Interviewer: The target is the flagella synthesis protein FlgN from Simiduia, possibly one domain of it: MATPLPFQIAKIIDQECRAASNLLQLLKRESVALSQRNIDELANIIEQKSQELVTLDQAGKQRHALLTQQKLPADDKHWRLLLSRCRDEKLLQLWQSLEQNIKRCKMENETNGKLLARSQRVLDRLTAVLKGQSADTSLYNQKGNHNAGKRTLTYAQA

The starting design is a 66-residue minibinder: MKELIEERLKKLEKLAKSVDLDEEQKEKVYSFVKLLRELEGENPEAQEFLFDALVVYLARFNQKRI

Predicted complex (target, then binder):
Amino acid sequence: MATPLPFQIAKIIDQECRAASNLLQLLKRESVALSQRNIDELANIIEQKSQELVTLDQAGKQRHALLTQQKLPADDKHWRLLLSRCRDEKLLQLWQSLEQNIKRCKMENETNGKLLARSQRVLDRLTAVLKGQSADTSLYNQKGNHNAGKRTLTYAQA
Amino acid sequence: MKELIEERLKKLEKLAKSVDLDEEQKEKVYSFVKLLRELEGENPEAQEFLFDALVVYLARFNQKRI
């Protein structure tokens, strides 16, 4: 006998809920890593966030496949219609919990986005200096010798 | 040899693959990697800084996916 529709829906929502919860914890870890300038931790978080995003994308595809199986258009409107047709309070609570977690993820992500933008601006400026340094090394010899007779330590002589 | 550089390049490659980059974004990553290689052996502090810059850049694309 085929798995009942409410059971299939619950399985998909449970998968999404776990991924969203994992993502929320990763976003909180990311905030800490950014505040501490812990780049190694940030790199680890990037990989884990990407994995959770793949899981969320897969769950979305499973929702759309289920809608197609029910001969409904594959969009959010009809997903909510399918949920309401089941008249299953537990499923509605699971979906509401997922929506709440997604909202929390978006809030944490917005805060982290501001921190990342600030870090990026600082790093972009310094990167531009490094590119100029790589291209214009011959010019710094003249600037390193201001004031005749004064010792200026910059060893850039050829 | 330059195993620290190659470890960083492998880590960056893995991170870049974990983030869904479009063609313009890939070109920017390649530009950073090229600069990282040009500084090989000359300036370890600049190399460390460029690694940090690229990780922050990649983190921003993760952030935009959410």
């Amino acid at each position: 006998m085929a798995t009942p529709l409410p059971f299939q829906i619950a399985k998909i929502i449970d998968q999404e809920c776990r991924a969203a919860s994992n993502l929320l914890q990763l976003l909180k870890r990311e905030s800490v890593a950014l505040s501490q300038r812990n780049i190694d931790e940030l790199a680890n978080i990037i990989e884990q966030k990407s994995q959770e995003l793949v899981t969320l994308d897969q769950a979305g595809k499973q929702r759309h496949a289920l809608l197609t199986q029910q001969k409904l258009p594959a969009d959010d409107k009809h997903w909510r219609l399918l949920l309401s047709r089941c008249r299953d309070e537990k499923l509605l609570q699971l979906w509401q919990s997922l929506e709440q977690n997604i909202k929390r993820c978006k809030m944490e992500n917005e805060t982290n986005g501001k921190l990342l933008a600030r870090s990026q601006r600082v790093l972009d400026r310094l990167t531009a200096v490094l590119k100029g340094q790589s291209a214009d090394t011959s010019l710094y010899n003249q600037k390193g010798n201001h004031n005749a007779g004064k010792r200026t330590l910059t060893y850039a002589q050829a | 040899m330059k195993e620290l550089i190659e470890e960083r390049l492998k880590k960056l490659e893995k991170l870049a693959k974990s983030v869904d980059l479009d063609e313009e974004q890939k070109e920017k990553v390649y530009s950073f990697v090229k600069l990282l290689r040009e500084l090989e052996g000359e300036n370890p502090e600049a190399q460390e800084f460029l690694f940090d810059a690229l990780v922050v850049y990649l983190a921003r694309f993760n952030q935009k996916r959410i």

Where does it sit?

Designer: Binder helix 3 lies between two helical stretches of the target, one including I39, L42 and I46, the other L116, Q120 and L123. Helix 1 runs past target D40, A43 and E47. All structures and outcomes here are computed predictions, and real binding may differ.

Interviewer: What does D52L/A59V do? In helix 3, D52 touches target I39, and A59 meets target L42, I46 and L116.

Designer: By the score it is level with the parent, the best design so far, which stays. L52 adds target R37 and L123, while V59 trades L42 for E30. Helix 1 loses salt bridges and forms another, so gains and losses may cancel.

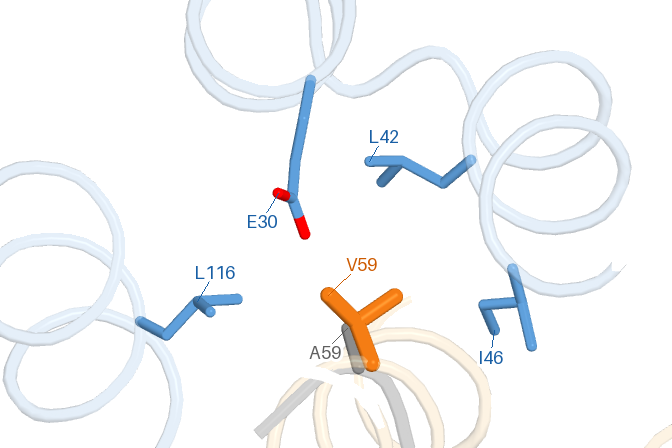
A59V near target E30, L42, I46 and L116, with the old side chain gray, the new one orange and target residues blue. Each close-up shows one of several predicted models, with close polar atoms joined by dashes; the discussion ignores those that don't recur across predictions.

Interviewer: R60, also in helix 3, rests against target L116, A117 and Q120. What about R60K?

Designer: The score hardly moves, so arginine stays. Lysine loses A117 but keeps the other two, probably because its long hydrocarbon stem packs similarly.

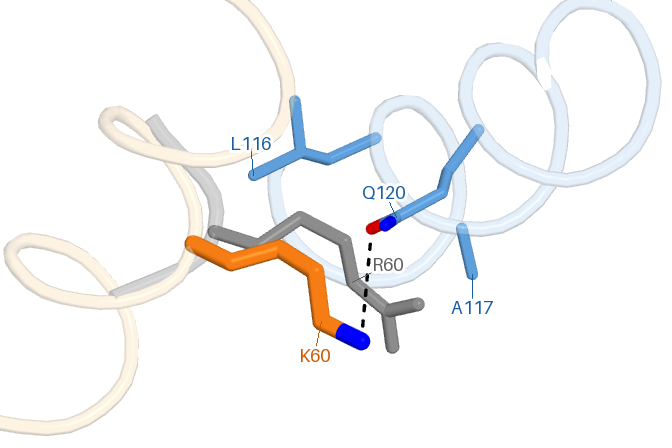
R60K beside target L116, A117 and Q120.

Interviewer: F51G removes a helix 3 ring that leans on target I39.

Designer: That design ties with the parent and is not kept. Glycine makes no lasting contact, suggesting the ring contributes little here.

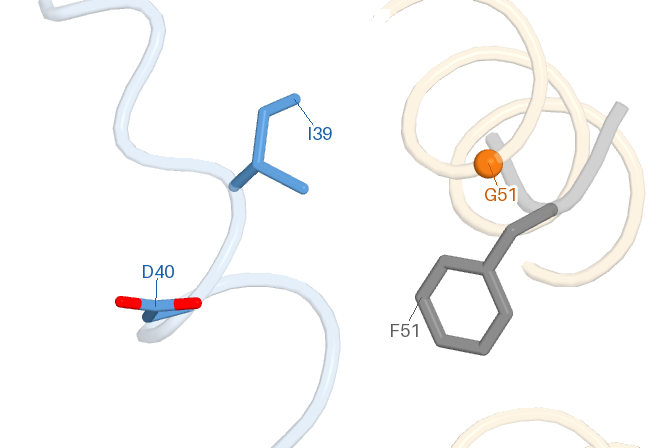
F51G near target I39 and D40.

Interviewer: In helix 1, K14 packs against target E47 and forms a salt bridge with it. How does K14R fare?

Designer: It is superior by the score and becomes the parent. Arginine makes the same contacts. Its broad charged group may pair better with glutamate, though the contacts alone don't explain the gain.

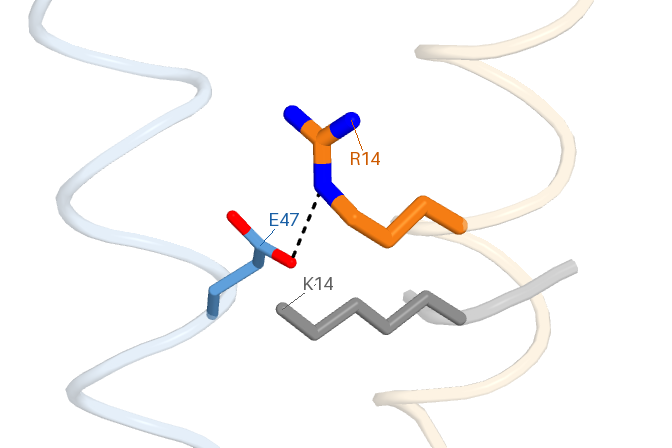
K14R beside target E47.

Interviewer: K11 now touches target A43, and R14 pairs with E47. What happens with K11S/R14K?

Designer: The result is far inferior by the score and is dropped. The model cannot place the binder with confidence. Since the starting design docks with K14, the likely cause is serine, too short to cover target A43 well.

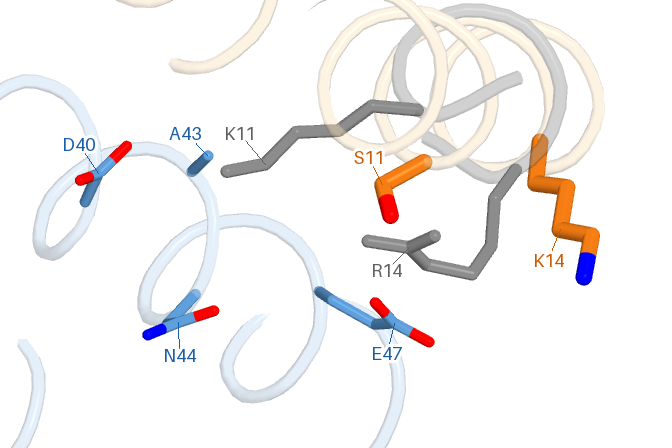
K11S/R14K with target D40, A43, N44 and E47.

Interviewer: And K11M/F51Y, at the residues touching target A43 and I39, respectively?

Designer: The score rates it superior, and both mutations carry forward. M11 and Y51 keep those same partners. Uncharged methionine may suit the small nonpolar A43, but neither mutation can take the credit alone.

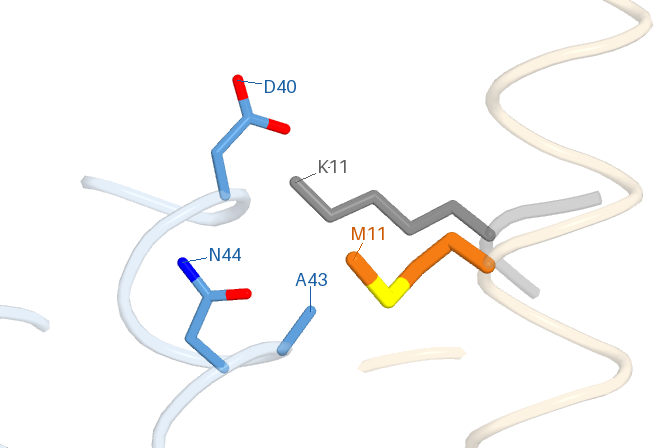
K11M near target D40, A43 and N44.

Interviewer: Late in helix 3, N62 touches target K49 and hydrogen-bonds to S50. What does N62Q bring?

Designer: A new parent, superior by the score. Q62 hydrogen-bonds to target K49, S50 and the backbone of I46, and packs against I46, K49 and L53. The extra carbon probably brings its amide within reach of more partners. Binder R8 and Y51 also gain a salt bridge and a hydrogen bond, respectively, to target D40.

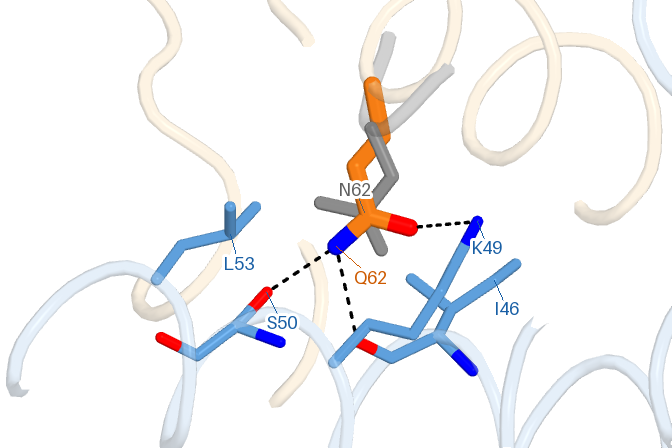
N62Q among target I46, K49, S50 and L53.

Interviewer: L50, in helix 3, has no consistent target contact in this parent. How about L50N?

Designer: The two designs score about alike, so leucine remains. Asparagine only grazes target L139 and Y140, consistent with a peripheral position.

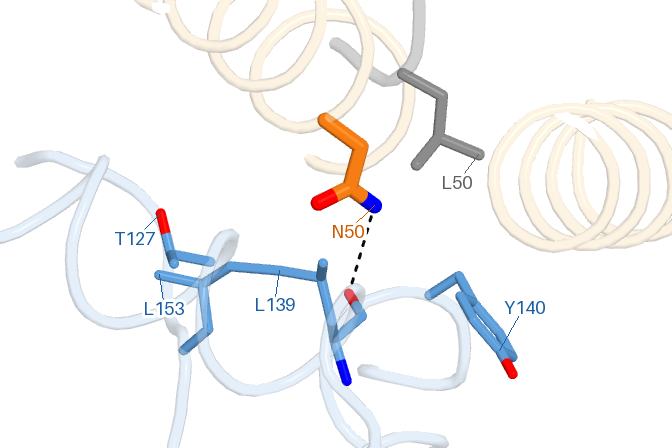
L50N with target T127, L139, Y140 and L153.

Interviewer: Q62E/Q63W alters Q62, with its hydrogen bonds, and Q63, which bonds to target N109 and packs against N109, G113 and L116.

Designer: By the score it is far inferior, so both glutamines stay. E62 gains a salt bridge with target K49 but loses the bond to the I46 backbone, perhaps because glutamate cannot donate one. W63 keeps the N109 bonds but loses L116. Either mutation could be responsible.

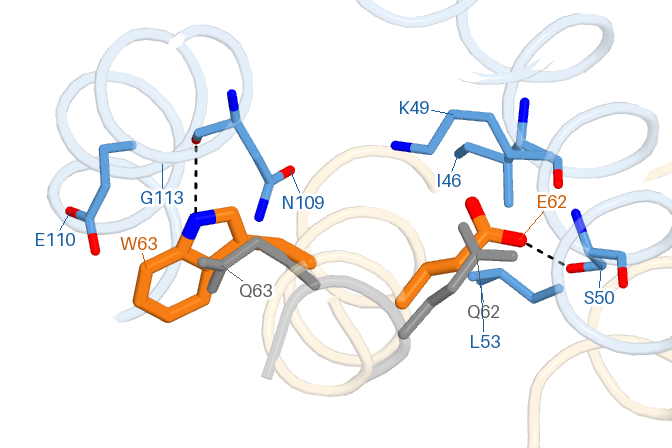
Q62E/Q63W with target I46, K49, S50, L53, N109, E110 and G113.

Interviewer: In helix 3, A46 has no stable contact, while V55 nestles against target I39, L42 and A43. What comes of A46I/V55W?

Designer: It is set aside as far inferior by the score. The binder shifts, its I46 still finds no partner, and W55 exchanges target L42 for I46. Binder R8 and M11 lose their contacts. Tryptophan may be too bulky here, though this pair doesn't isolate it.

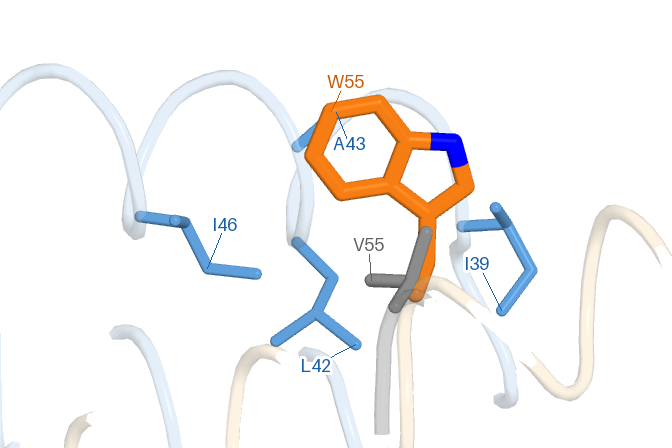
V55W against target I39, L42, A43 and I46.

Interviewer: What about S31W/I66Q? S31 in helix 2 has no regular partner, and the terminal I66 touches target L53 and N109.

Designer: This one is inferior by the score, and the parent stands. W31 reaches target K131, and Q66 keeps both partners while adding a hydrogen bond to N109. Binder M11 loses target N44, but the contacts offer no clear explanation.

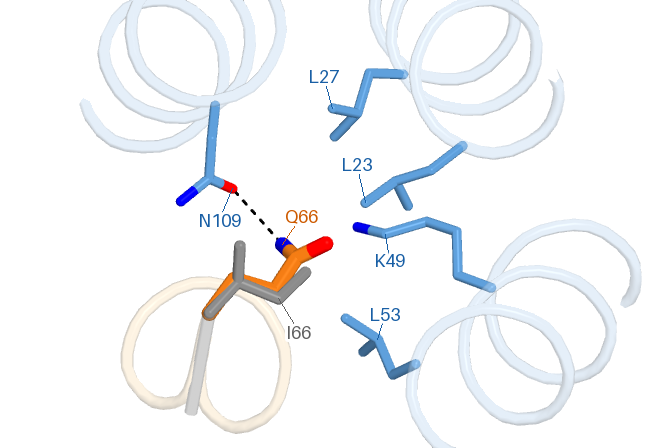
I66Q near target L23, L27, K49, L53 and N109.

Interviewer: V55E changes just the valine on target I39, L42 and A43.

Designer: The score marks it far inferior, so valine stays. The binder moves, E55 misses target L42, and binder R8 loses its salt bridge. Placing a charge against this nonpolar patch is probably costly. With the tryptophan design, this suggests a need for compact hydrophobic packing.

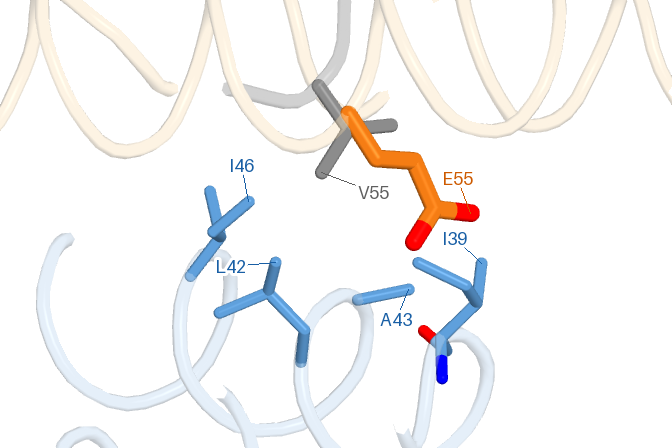
V55E against target I39, L42, A43 and I46.

Interviewer: L15 in helix 1 lies against target A43, I46 and E47. How does L15W compare?

Designer: It is far inferior by the score and goes no further. W15 retains only A43, the pose changes, and binder R8 and M11 lose their contacts. The large ring likely pries helix 1 away.

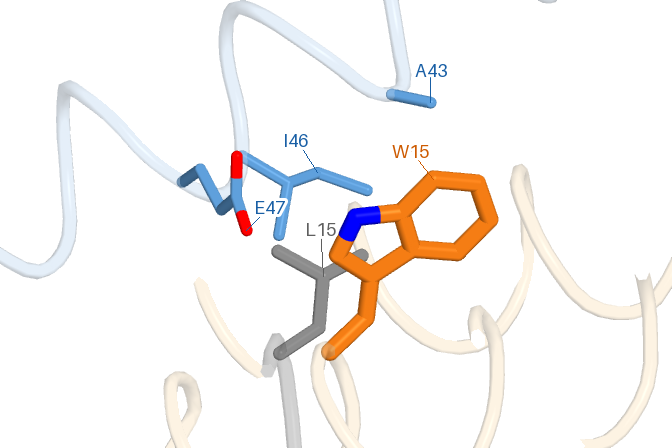
L15W beside target A43, I46 and E47.

Interviewer: Loop residue V19 brushes target I46 and S50, and Y51 touches I39 and bonds to D40. What does V19F/Y51F do?

Designer: It scores as inferior and is discarded. F19 packs against target I46, while F51 touches I39 and D40 without the hydrogen bond. Losing the hydroxyl may matter, but so may the added bulk at 19.

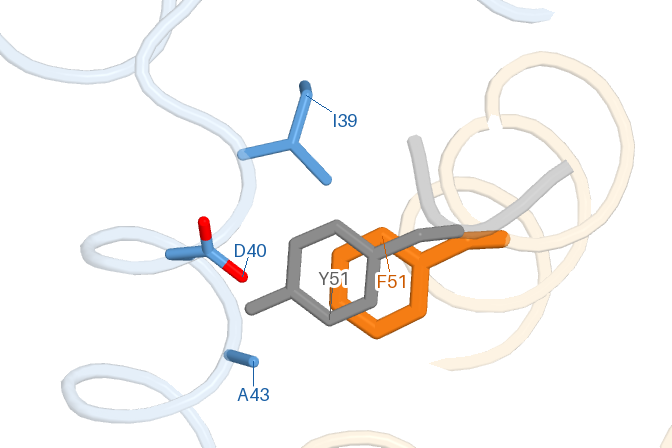
Y51F near target I39, D40 and A43.

Interviewer: And S31L, at the helix 2 serine with no regular partner?

Designer: It is roughly even by the score, so serine remains. L31 only skims target T127 and K131. The binder shifts, gaining a salt bridge from its K28 to target D124 while losing bonds to D40, possibly an even trade.

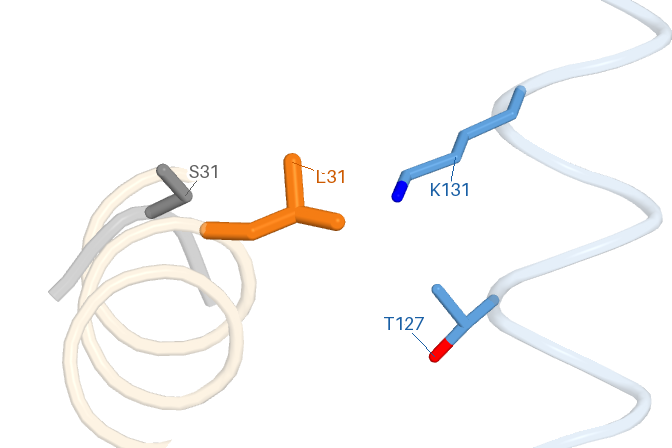
S31L near target T127 and K131, with the old binder laid onto the new pose.

Interviewer: Also in helix 2, F32 scarcely reaches target A158, and L35 has no persistent contact. What about F32Q/L35Y?

Designer: It comes out superior by the score and takes over as parent. Neither new residue holds a target contact, but the pose shifts and binder D52 gains target L123. The effect may be indirect, through the binder's own packing, and the contacts don't settle it.

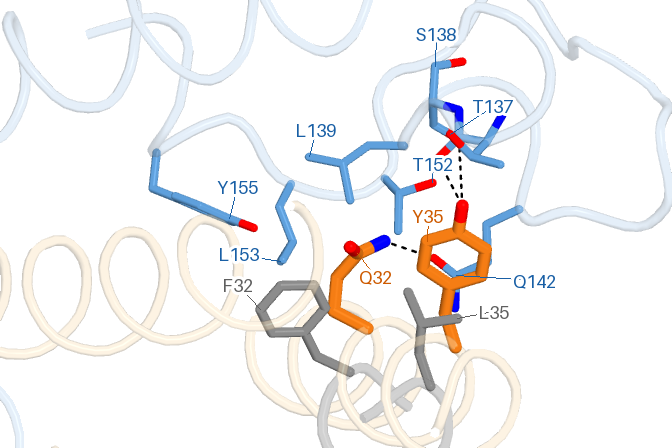
F32Q/L35Y with target T137, S138, L139, Q142, T152, L153 and Y155.

Interviewer: In helix 3, V56 touches target S119, Q120 and L123, while R60 lies along L116, A117 and Q120, bonding to the last. How does V56L/R60D turn out?

Designer: The score shows little difference, and the parent is retained. The binder moves, L56 swaps target Q120 for I39, and D60 only brushes L116 and Q120. As with lysine earlier, arginine seems dispensable, although L56 could be compensating.

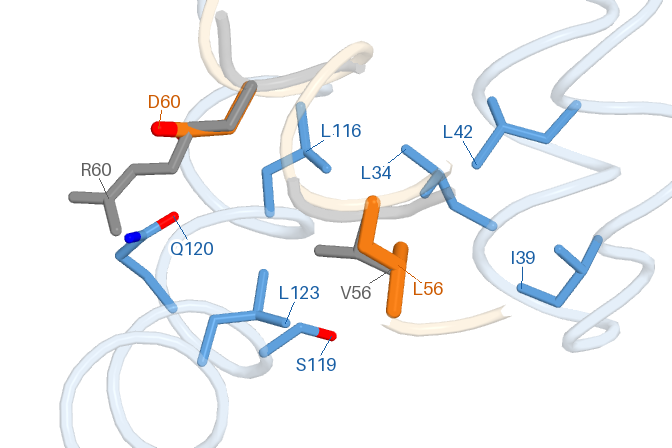
V56L/R60D among target L34, I39, L42, L116, S119, Q120 and L123.

Interviewer: Which design is best overall?

Designer: The one carrying K11M/K14R/F32Q/L35Y/F51Y/N62Q, far superior to the start by the score, with a confidently predicted interface: MKELIEERLKMLERLAKSVDLDEEQKEKVYSQVKYLRELEGENPEAQEFLYDALVVYLARFQQKRI

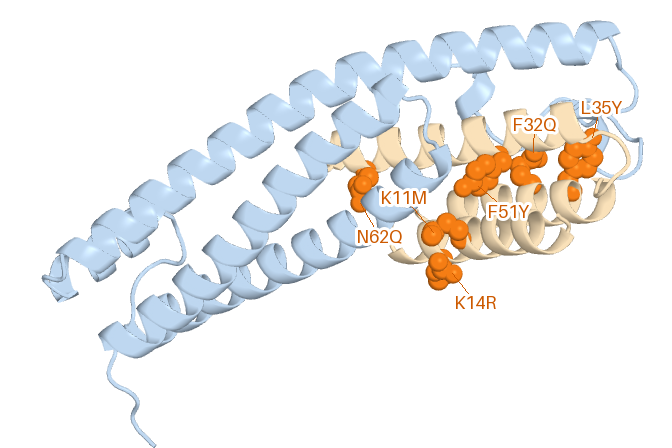
The final complex, with the target pale blue, the binder pale orange and side chains that differ from the start as orange spheres.

Interviewer: What does this target want from a binder?

Designer: The predictions favor a snug nonpolar center, with binder L15 and V55 covering target I39, L42, A43 and I46, and methionine at 11 beside A43. Around it, they favor arginine at 14 for target E47 and glutamine at 62 for the I46 backbone, K49 and S50. The best design also keeps Q63 at target N109 and Y51 at D40, though their individual worth is less certain. Binder positions 50 and 60 appear tolerant. The predictions argue against serine at 11, tryptophan at 15, and a negative charge, or probably great bulk, at 55.